Biochemist: The target is an amidohydrolase-related domain-containing protein: MPTPAVPTPAANAPAVHTPTVDVHAHVLLPEVEALVAGLPGHAGAREMDARRIGPAALAVNGPMVRDRVPRMTDVALRLAAMDTQGVDVQLVSPSPSHYHYWTDEDTAEKLYRLANEAVAAHCSAAPERLRGLGLVPLQHPEQAVRALDHALEQGLAGVEISSHAPDRELSDPAYESFWTRAGETGAIIFLHPFGCTLDERLDQWYLSNTVGQPTENAVALSHLIFSGVLDRHPRLRLIAAHGGGYLPTHIGRSDHAWSARSDAGAGCAHPPSSYLKRLYFDSLVHDRHVLRELIRAAGADRVLLGSDFPFDMGTEDPVGALRAARLTDSDFHAVRGGNAAALLRKD

The starting minibinder is: MDFNFSLDGDSIMLLVIMLYEVGYQEFKEYKEENGIDDDDVAAVKEFGKRFREAGKRAVAIEEEKQKEGKDVNIEEFMEIFREELKKLRK

Predicted structure:
Amino acid sequence: MPTPAVPTPAANAPAVHTPTVDVHAHVLLPEVEALVAGLPGHAGAREMDARRIGPAALAVNGPMVRDRVPRMTDVALRLAAMDTQGVDVQLVSPSPSHYHYWTDEDTAEKLYRLANEAVAAHCSAAPERLRGLGLVPLQHPEQAVRALDHALEQGLAGVEISSHAPDRELSDPAYESFWTRAGETGAIIFLHPFGCTLDERLDQWYLSNTVGQPTENAVALSHLIFSGVLDRHPRLRLIAAHGGGYLPTHIGRSDHAWSARSDAGAGCAHPPSSYLKRLYFDSLVHDRHVLRELIRAAGADRVLLGSDFPFDMGTEDPVGALRAARLTDSDFHAVRGGNAAALLRKD
Amino acid sequence: MDFNFSLDGDSIMLLVIMLYEVGYQEFKEYKEENGIDDDDVAAVKEFGKRFREAGKRAVAIEEEKQKEGKDVNIEEFMEIFREELKKLRK
């Protein structure tokens, strides 16, 4: 009889399988919207969002709206949809529409407390199936540090942030204490854009989503890399939505600029592509070849299953989408849930 | 509104905001009737509960109509949602 091959890490483990973990799933928070409705600035913020998205993309189909909104607010409906998808655990984050980075510090204080408590309450109804991410007021850097602590006090795994605040990029020195606190606590930071400053250039054919969101990811990640934030904060646990957008597939241009130009090369110690191995990315790229390239560039241990539940630009079958990439068994199980389970176990 | 378009991530979020406009008007009336301040956190949390319950009821009504072979467009769904939200006012 041949000697058994060295078993995989789980060969002799108890009968508990590695869970399927979806790190990109949204929760809707009606109380946040009720708080901000009618305040000065709310109408202007909504008008800006509508201009950026455009009237054609605002069109919706009634059955899809009816089916999807309750899954974002009702735990039992969410769990039923997860069971259908074969997803054991969701890491839920607020809809990015709840950011409201136009609010002043007094409103933002009420907002992040409401949001973080509501996410925690939603997840506590099924604590073995749901983990949560809170919000921070990125437009108020010092307050964002306190909001991060509040989210963790509520039992959340971390927080969701946009690609930038209205007048600040993520490279702004005002965020150094936020990055320090995130690194000290091990909090997960989920980077998920909302809107795109290309404005009405993207108001046709849903370009605000297909071009705008990947572009915002590329800009935000480039700020974090080239400014040296990732050098100064090596313990950051940052997940980039949508596979990091356009940056991973075009990172070679960033490397070239870094080596060829002093204005690009001065801020970070290593070639930009090396920092892909320091970040996490969800798998939601809608192309098996792009997913395989992301895994090659970042490492299989850096890619996390994401669905954008429950939205139509996501996937109704995230495990099937991953399987279509024809990964090795080891990589498949790591991306399906092993990497996220390890990330969520911190401590 | 004539909704002949597909849902997407950002468009769904804006449509959800439109559904909040309907719910916000009911909440505004509730606040005025009871003398509740605009930034009253307890009232805002109560609105969140009513919104979730009204949504659940509206889906159940829509499902019942589908079993009868009736389609419900977005305008009809929003009206069902508004009526259920009104019922929860008391």

All structures and binding effects here, however plausible, are predictions rather than measurements.

What's the likely effect of mutating binder Leu7 to Val and Phe47 to Thr?

Structural biologist: A predicted loss in binding, so both are dropped. Loop position 7 and position 47 in helix 2 lose hydrophobic bulk, but neither design is placed reliably enough to explain the result.

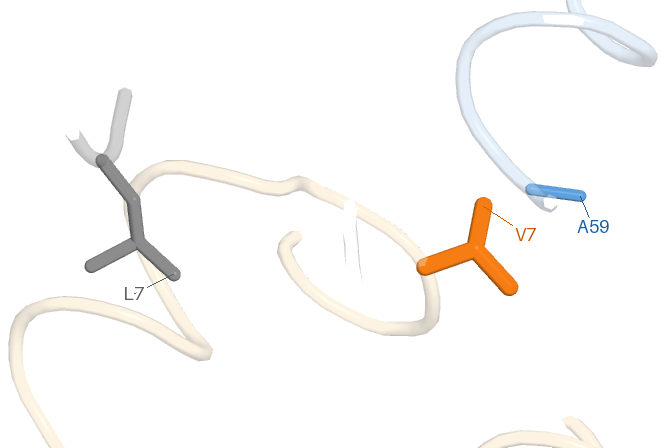
Leu7 to Val near target Ala59, with the old side chain gray, the new orange and target residues blue. The close-ups each come from a single predicted structure, whose polar contacts are dashed; a bond that most other predictions lack is treated as absent in the text.

Biochemist: How does Asp8 to Asn with Glu62 to Trp rank against the baseline?

Structural biologist: The baseline is predicted to bind more strongly, and stays. The loop and helix 2 each lose a negative charge, but the binder's placement remains too uncertain to interpret.

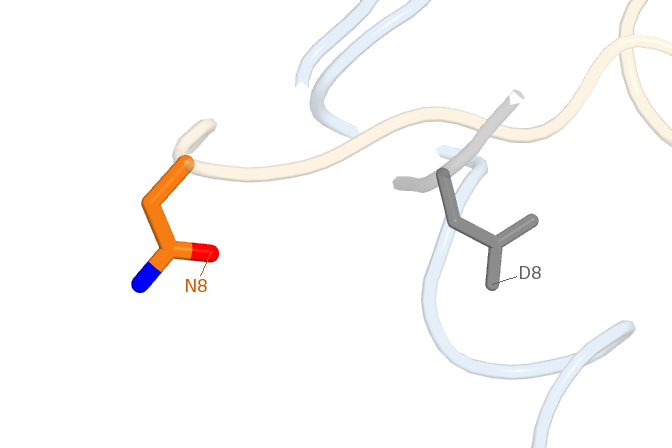
Asp8 to Asn, with no target residue nearby.

Biochemist: Does Phe3 to Leu bind more tightly or more loosely?

Structural biologist: More tightly, by prediction, so it becomes the baseline. The binder now has a credible placement, though Leu3, in a loop, makes no consistent target contact that would explain the gain.

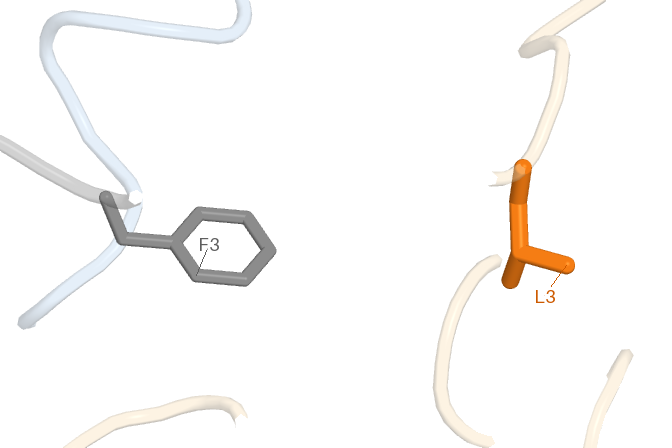
Phe3 to Leu, with no target residue nearby.

Biochemist: What should Leu15 to Met with Tyr20 to Phe do?

Structural biologist: No real change is predicted, and neither is kept. The binder shifts, but in helix 1, position 15 still meets target Val65, while ring 20 retains target Pro30, Glu33 and His98 and adds Leu28. Similar side chains seem to do similar jobs.

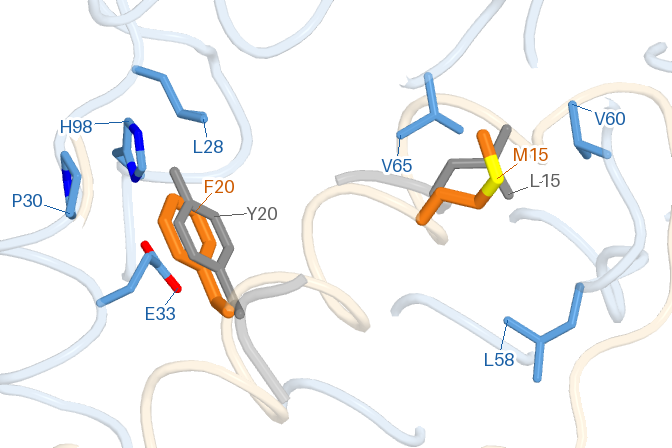
Tyr20 to Phe and Leu15 to Met, with target Pro30, Glu33, Val65 and His98.

Biochemist: Which is stronger, the baseline or Asp10 to Glu with Ile12 to Val?

Structural biologist: The variant is predicted to be stronger, and both helix 1 mutations stay. Position 10 trades a glancing contact with target Asp312 for one with Val60. The smaller Val12 keeps target Phe311 but loses Met64, Arg68 and Asp312. The binder moves, so the benefit may lie in its overall fit.

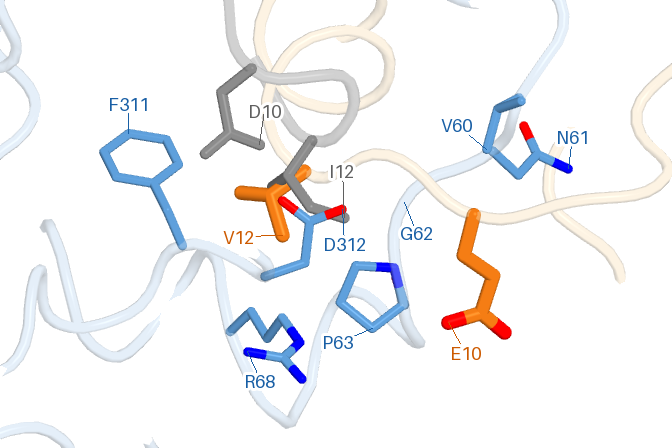
Asp10 to Glu and Ile12 to Val, with target Val60, Arg68, Phe311 and Asp312.

Biochemist: Does Ile17 to Arg with Gly55 to Leu tighten or loosen binding?

Structural biologist: Predicted binding is far tighter, and both carry forward. In helix 2, Leu55 rests against target Pro70, where glycine had no lasting contact. In helix 1, Ile17 grazed target Arg46, whereas Arg17 grazes Ile53 and Leu58 as the binder repositions. Leucine plausibly adds hydrophobic packing and steadies its helix, but neither mutation is tested alone.

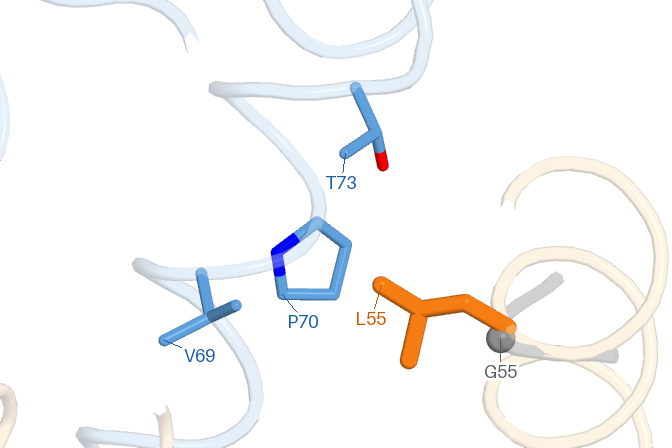
Gly55 to Leu, with target Val69, Pro70 and Thr73.

Biochemist: What's the likely effect of Leu15 to Phe?

Structural biologist: A predicted gain, so it joins the baseline. Both residues lie against target Arg66 and Val69, but the ring may cover the valine and arginine's long side chain better. The binder also shifts, bringing its Glu63 near the similarly charged target Asp67.

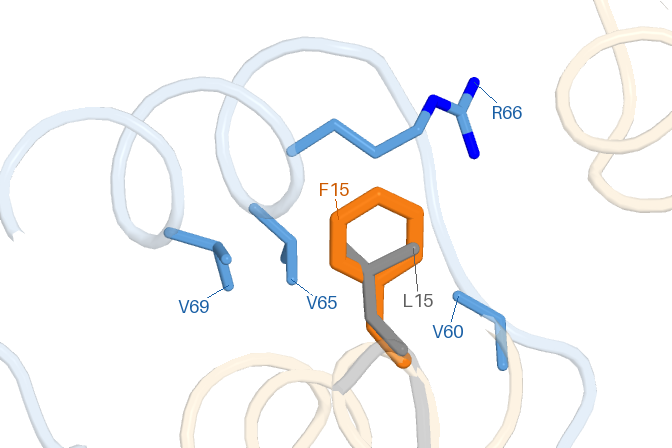
Leu15 to Phe, with target Val60, Val65, Arg66 and Val69.

Biochemist: Rank Ser6 to Lys, Leu7 to Asp, Val44 to Leu and Phe47 to His, together, against the baseline.

Structural biologist: The variant is modelled as stronger, and all four stay. In the loop, Asp7 forms a salt bridge with target Arg68, where leucine had no stable partner; position 6 still has none. In helix 2, Leu44 keeps target Leu114 and exchanges Glu31 for Ala34 and Leu35, suitably nonpolar neighbours. His47 meets target Ala34 as phenylalanine did. Positions 7 and 44 offer plausible explanations, but the credit can't be divided.

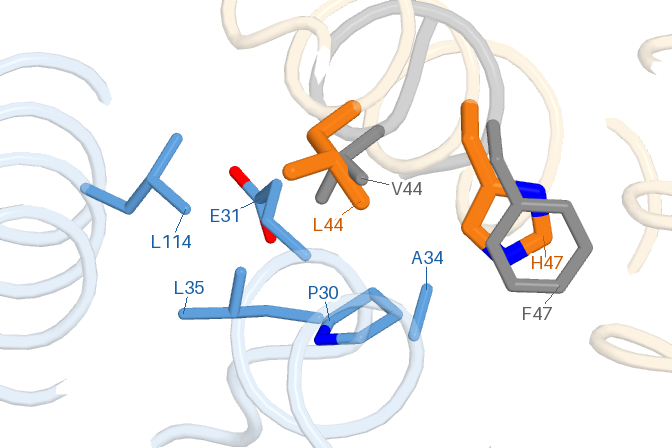
Val44 to Leu and Phe47 to His, with target Glu31, Ala34, Leu35 and Leu114.

Biochemist: Is Asn4 to Asp tighter or looser?

Structural biologist: Neither; it is expected to bind about as well, and isn't kept. Neither residue at this loop position engages the target. Binder Asp7 loses its bridge to target Arg68 without evident cost.

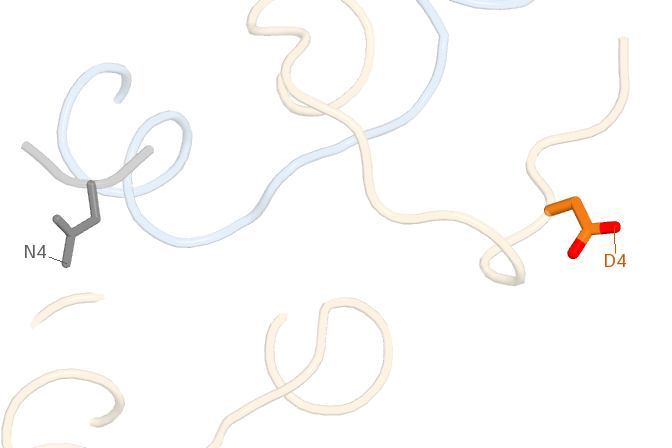
Asn4 to Asp, with no target residue nearby.

Biochemist: What should Asp2 to Lys with Asp37 to Ala do?

Structural biologist: No real change is predicted, so the baseline stands. Both loop positions look peripheral: 2 loses only a faint touch on target Met64, and 37 has no steady partner either way. Binder Asp8 moves away from the like charge of target Asp312, perhaps offsetting lost contacts at binder Gly9 and Glu10.

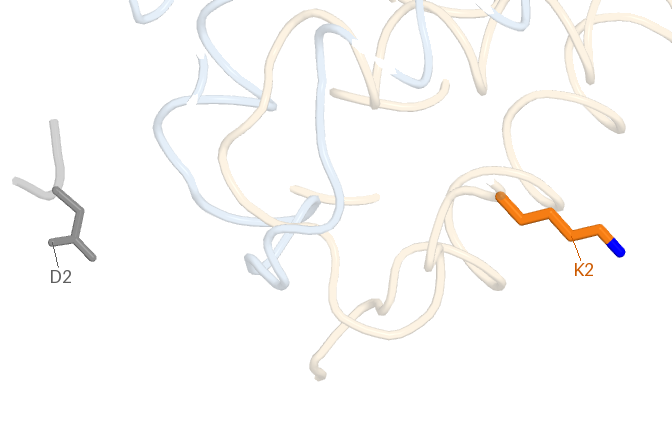
Asp2 to Lys, with no target residue nearby.

Biochemist: How does Glu29 to Lys with Ile74 to Val rank?

Structural biologist: It looks equivalent in the predictions, and isn't adopted. Position 29 in helix 1 stays off the interface, while 74 in helix 3 only skims target Arg66, and now Asn61. Elsewhere, binder Arg17 gains a hydrogen bond to target Arg46's backbone, while binder Lys56 loses its salt bridge to target Asp74.

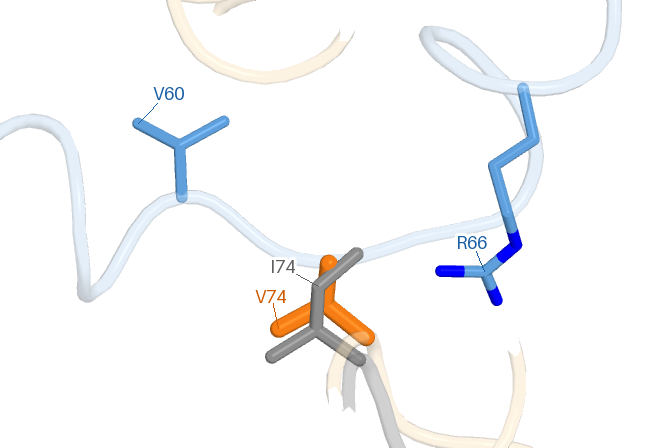
Ile74 to Val, with target Val60 and Arg66.

Biochemist: Does Val16 to Ala bind more tightly or more loosely?

Structural biologist: About as well, by prediction, so valine stays. It sits against target Leu28 and Val69 from helix 1, and alanine hardly reaches them. Several polar links elsewhere vanish too, so the contacts don't explain the tolerance.

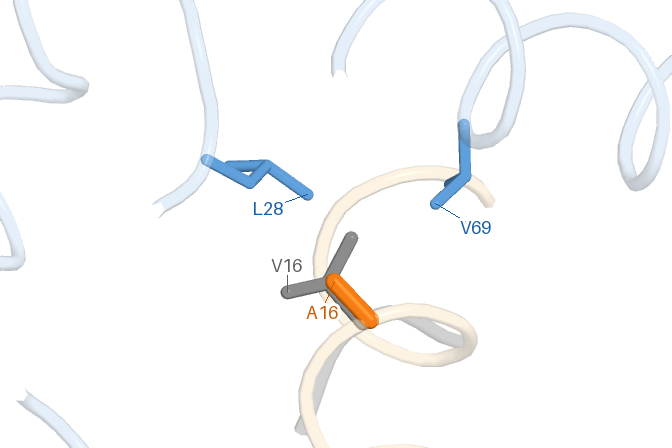
Val16 to Ala, with target Leu28 and Val69.

Biochemist: What's the likely effect of Asn4 to Asp with Val41 to Pro?

Structural biologist: No real change in computed binding; neither is kept. Position 4 remains unengaged. Val41 leaned on target Lys110, whereas proline just brushes Leu114. The binder shifts, and its Tyr20 loses a hydrogen bond to target His98. Proline may be tolerated because it lies near the start of helix 2.

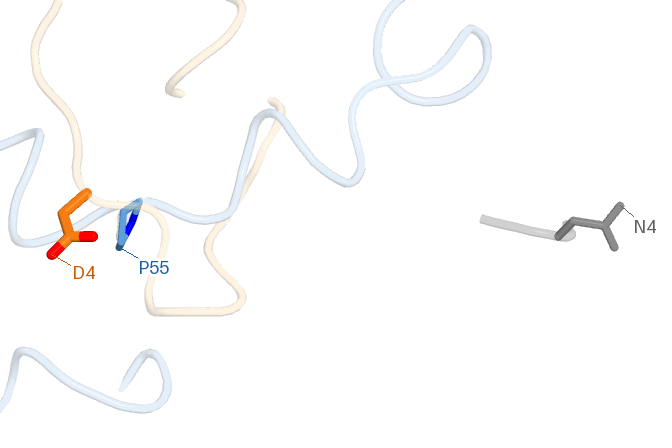
Asn4 to Asp, with target Pro55.

Biochemist: Which is stronger, Phe5 to Leu or the baseline?

Structural biologist: Neither, in the predictions, so Phe5 remains. Its ring rests on target Asn61, while leucine only grazes Leu58 and Ala59, suggesting this loop contact contributes little.

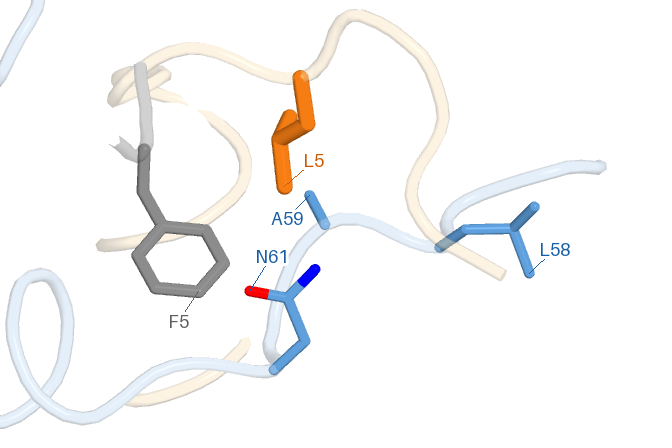
Phe5 to Leu, with target Leu58, Ala59 and Asn61.

Biochemist: Is binding tighter or looser with Asp2 to Lys, Glu21 to Ala, Leu44 to Asp and Lys56 to Arg?

Structural biologist: Looser, by prediction, so all are discarded. Ala21 in helix 1 loses the salt bridge to target Arg46, and Arg56 in helix 2 loses the one to Asp74. Asp44 puts a charge beside target Leu35 and gives up Ala34 and Leu114. Lys2 again leaves target Met64, and bridges from binder Asp7 and Asp39 disappear. Charge in a nonpolar patch and the combined loss of bridges may both hurt, but no mutation is isolated.

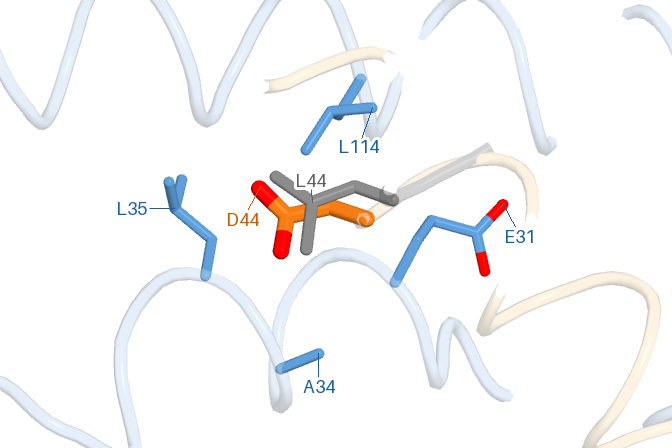
Leu44 to Asp, with target Glu31, Ala34, Leu35 and Leu114.

Biochemist: What should Ile74 to Val do alone?

Structural biologist: No real change is predicted, and Ile74 stays. Either side chain only skims target Arg66, so the missing carbon probably matters little.

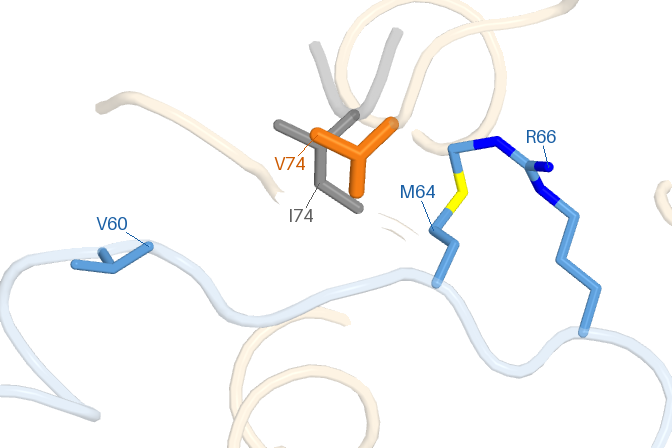
Ile74 to Val, with target Val60, Met64 and Arg66.

Biochemist: Which design is best overall?

Structural biologist: The one carrying Leu3, Lys6, Asp7, Glu10, Val12, Phe15, Arg17, Leu44, His47 and Leu55. It has a confidently modelled interface and is predicted to bind far better than the start: MDLNFKDDGESVMLFVRMLYEVGYQEFKEYKEENGIDDDDVAALKEHGKRFREALKRAVAIEEEKQKEGKDVNIEEFMEIFREELKKLRK

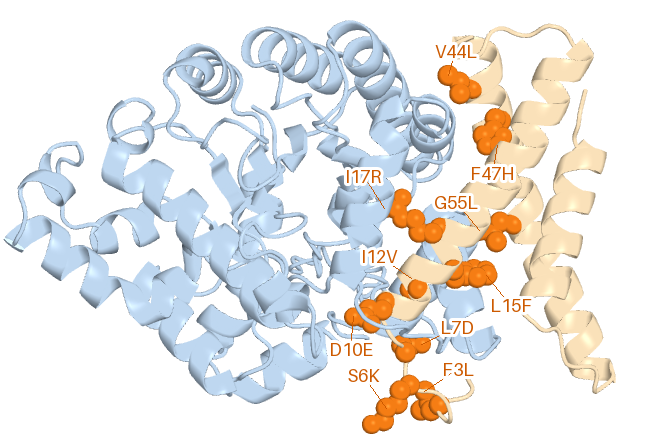
The final complex, with the target pale blue, the binder pale orange and mutated side chains as orange spheres.

Biochemist: So what does this target want from a binder?

Structural biologist: The predictions favor hydrophobic packing along two helices. Helix 1 sets Val12 and Met13 against target Phe311, an aromatic at 15 against Arg66 and Val69, and another at 20 against Pro30 and His98. Helix 2 offers leucine at 44 to target Ala34, Leu35 and Leu114, and leucine at 55 to Pro70.

Around these, they favor complementary charges: binder acids at 7, 21, 39 and 62 face target Arg68, Arg46, Lys110 and Arg66, and bases at 45, 52 and 56 face Glu117, Glu31 and Asp74. Among these contacts, only Phe15 has a gain shown in isolation. Some bridges appear dispensable, but the predictions argue against stripping several while putting a charge at 44.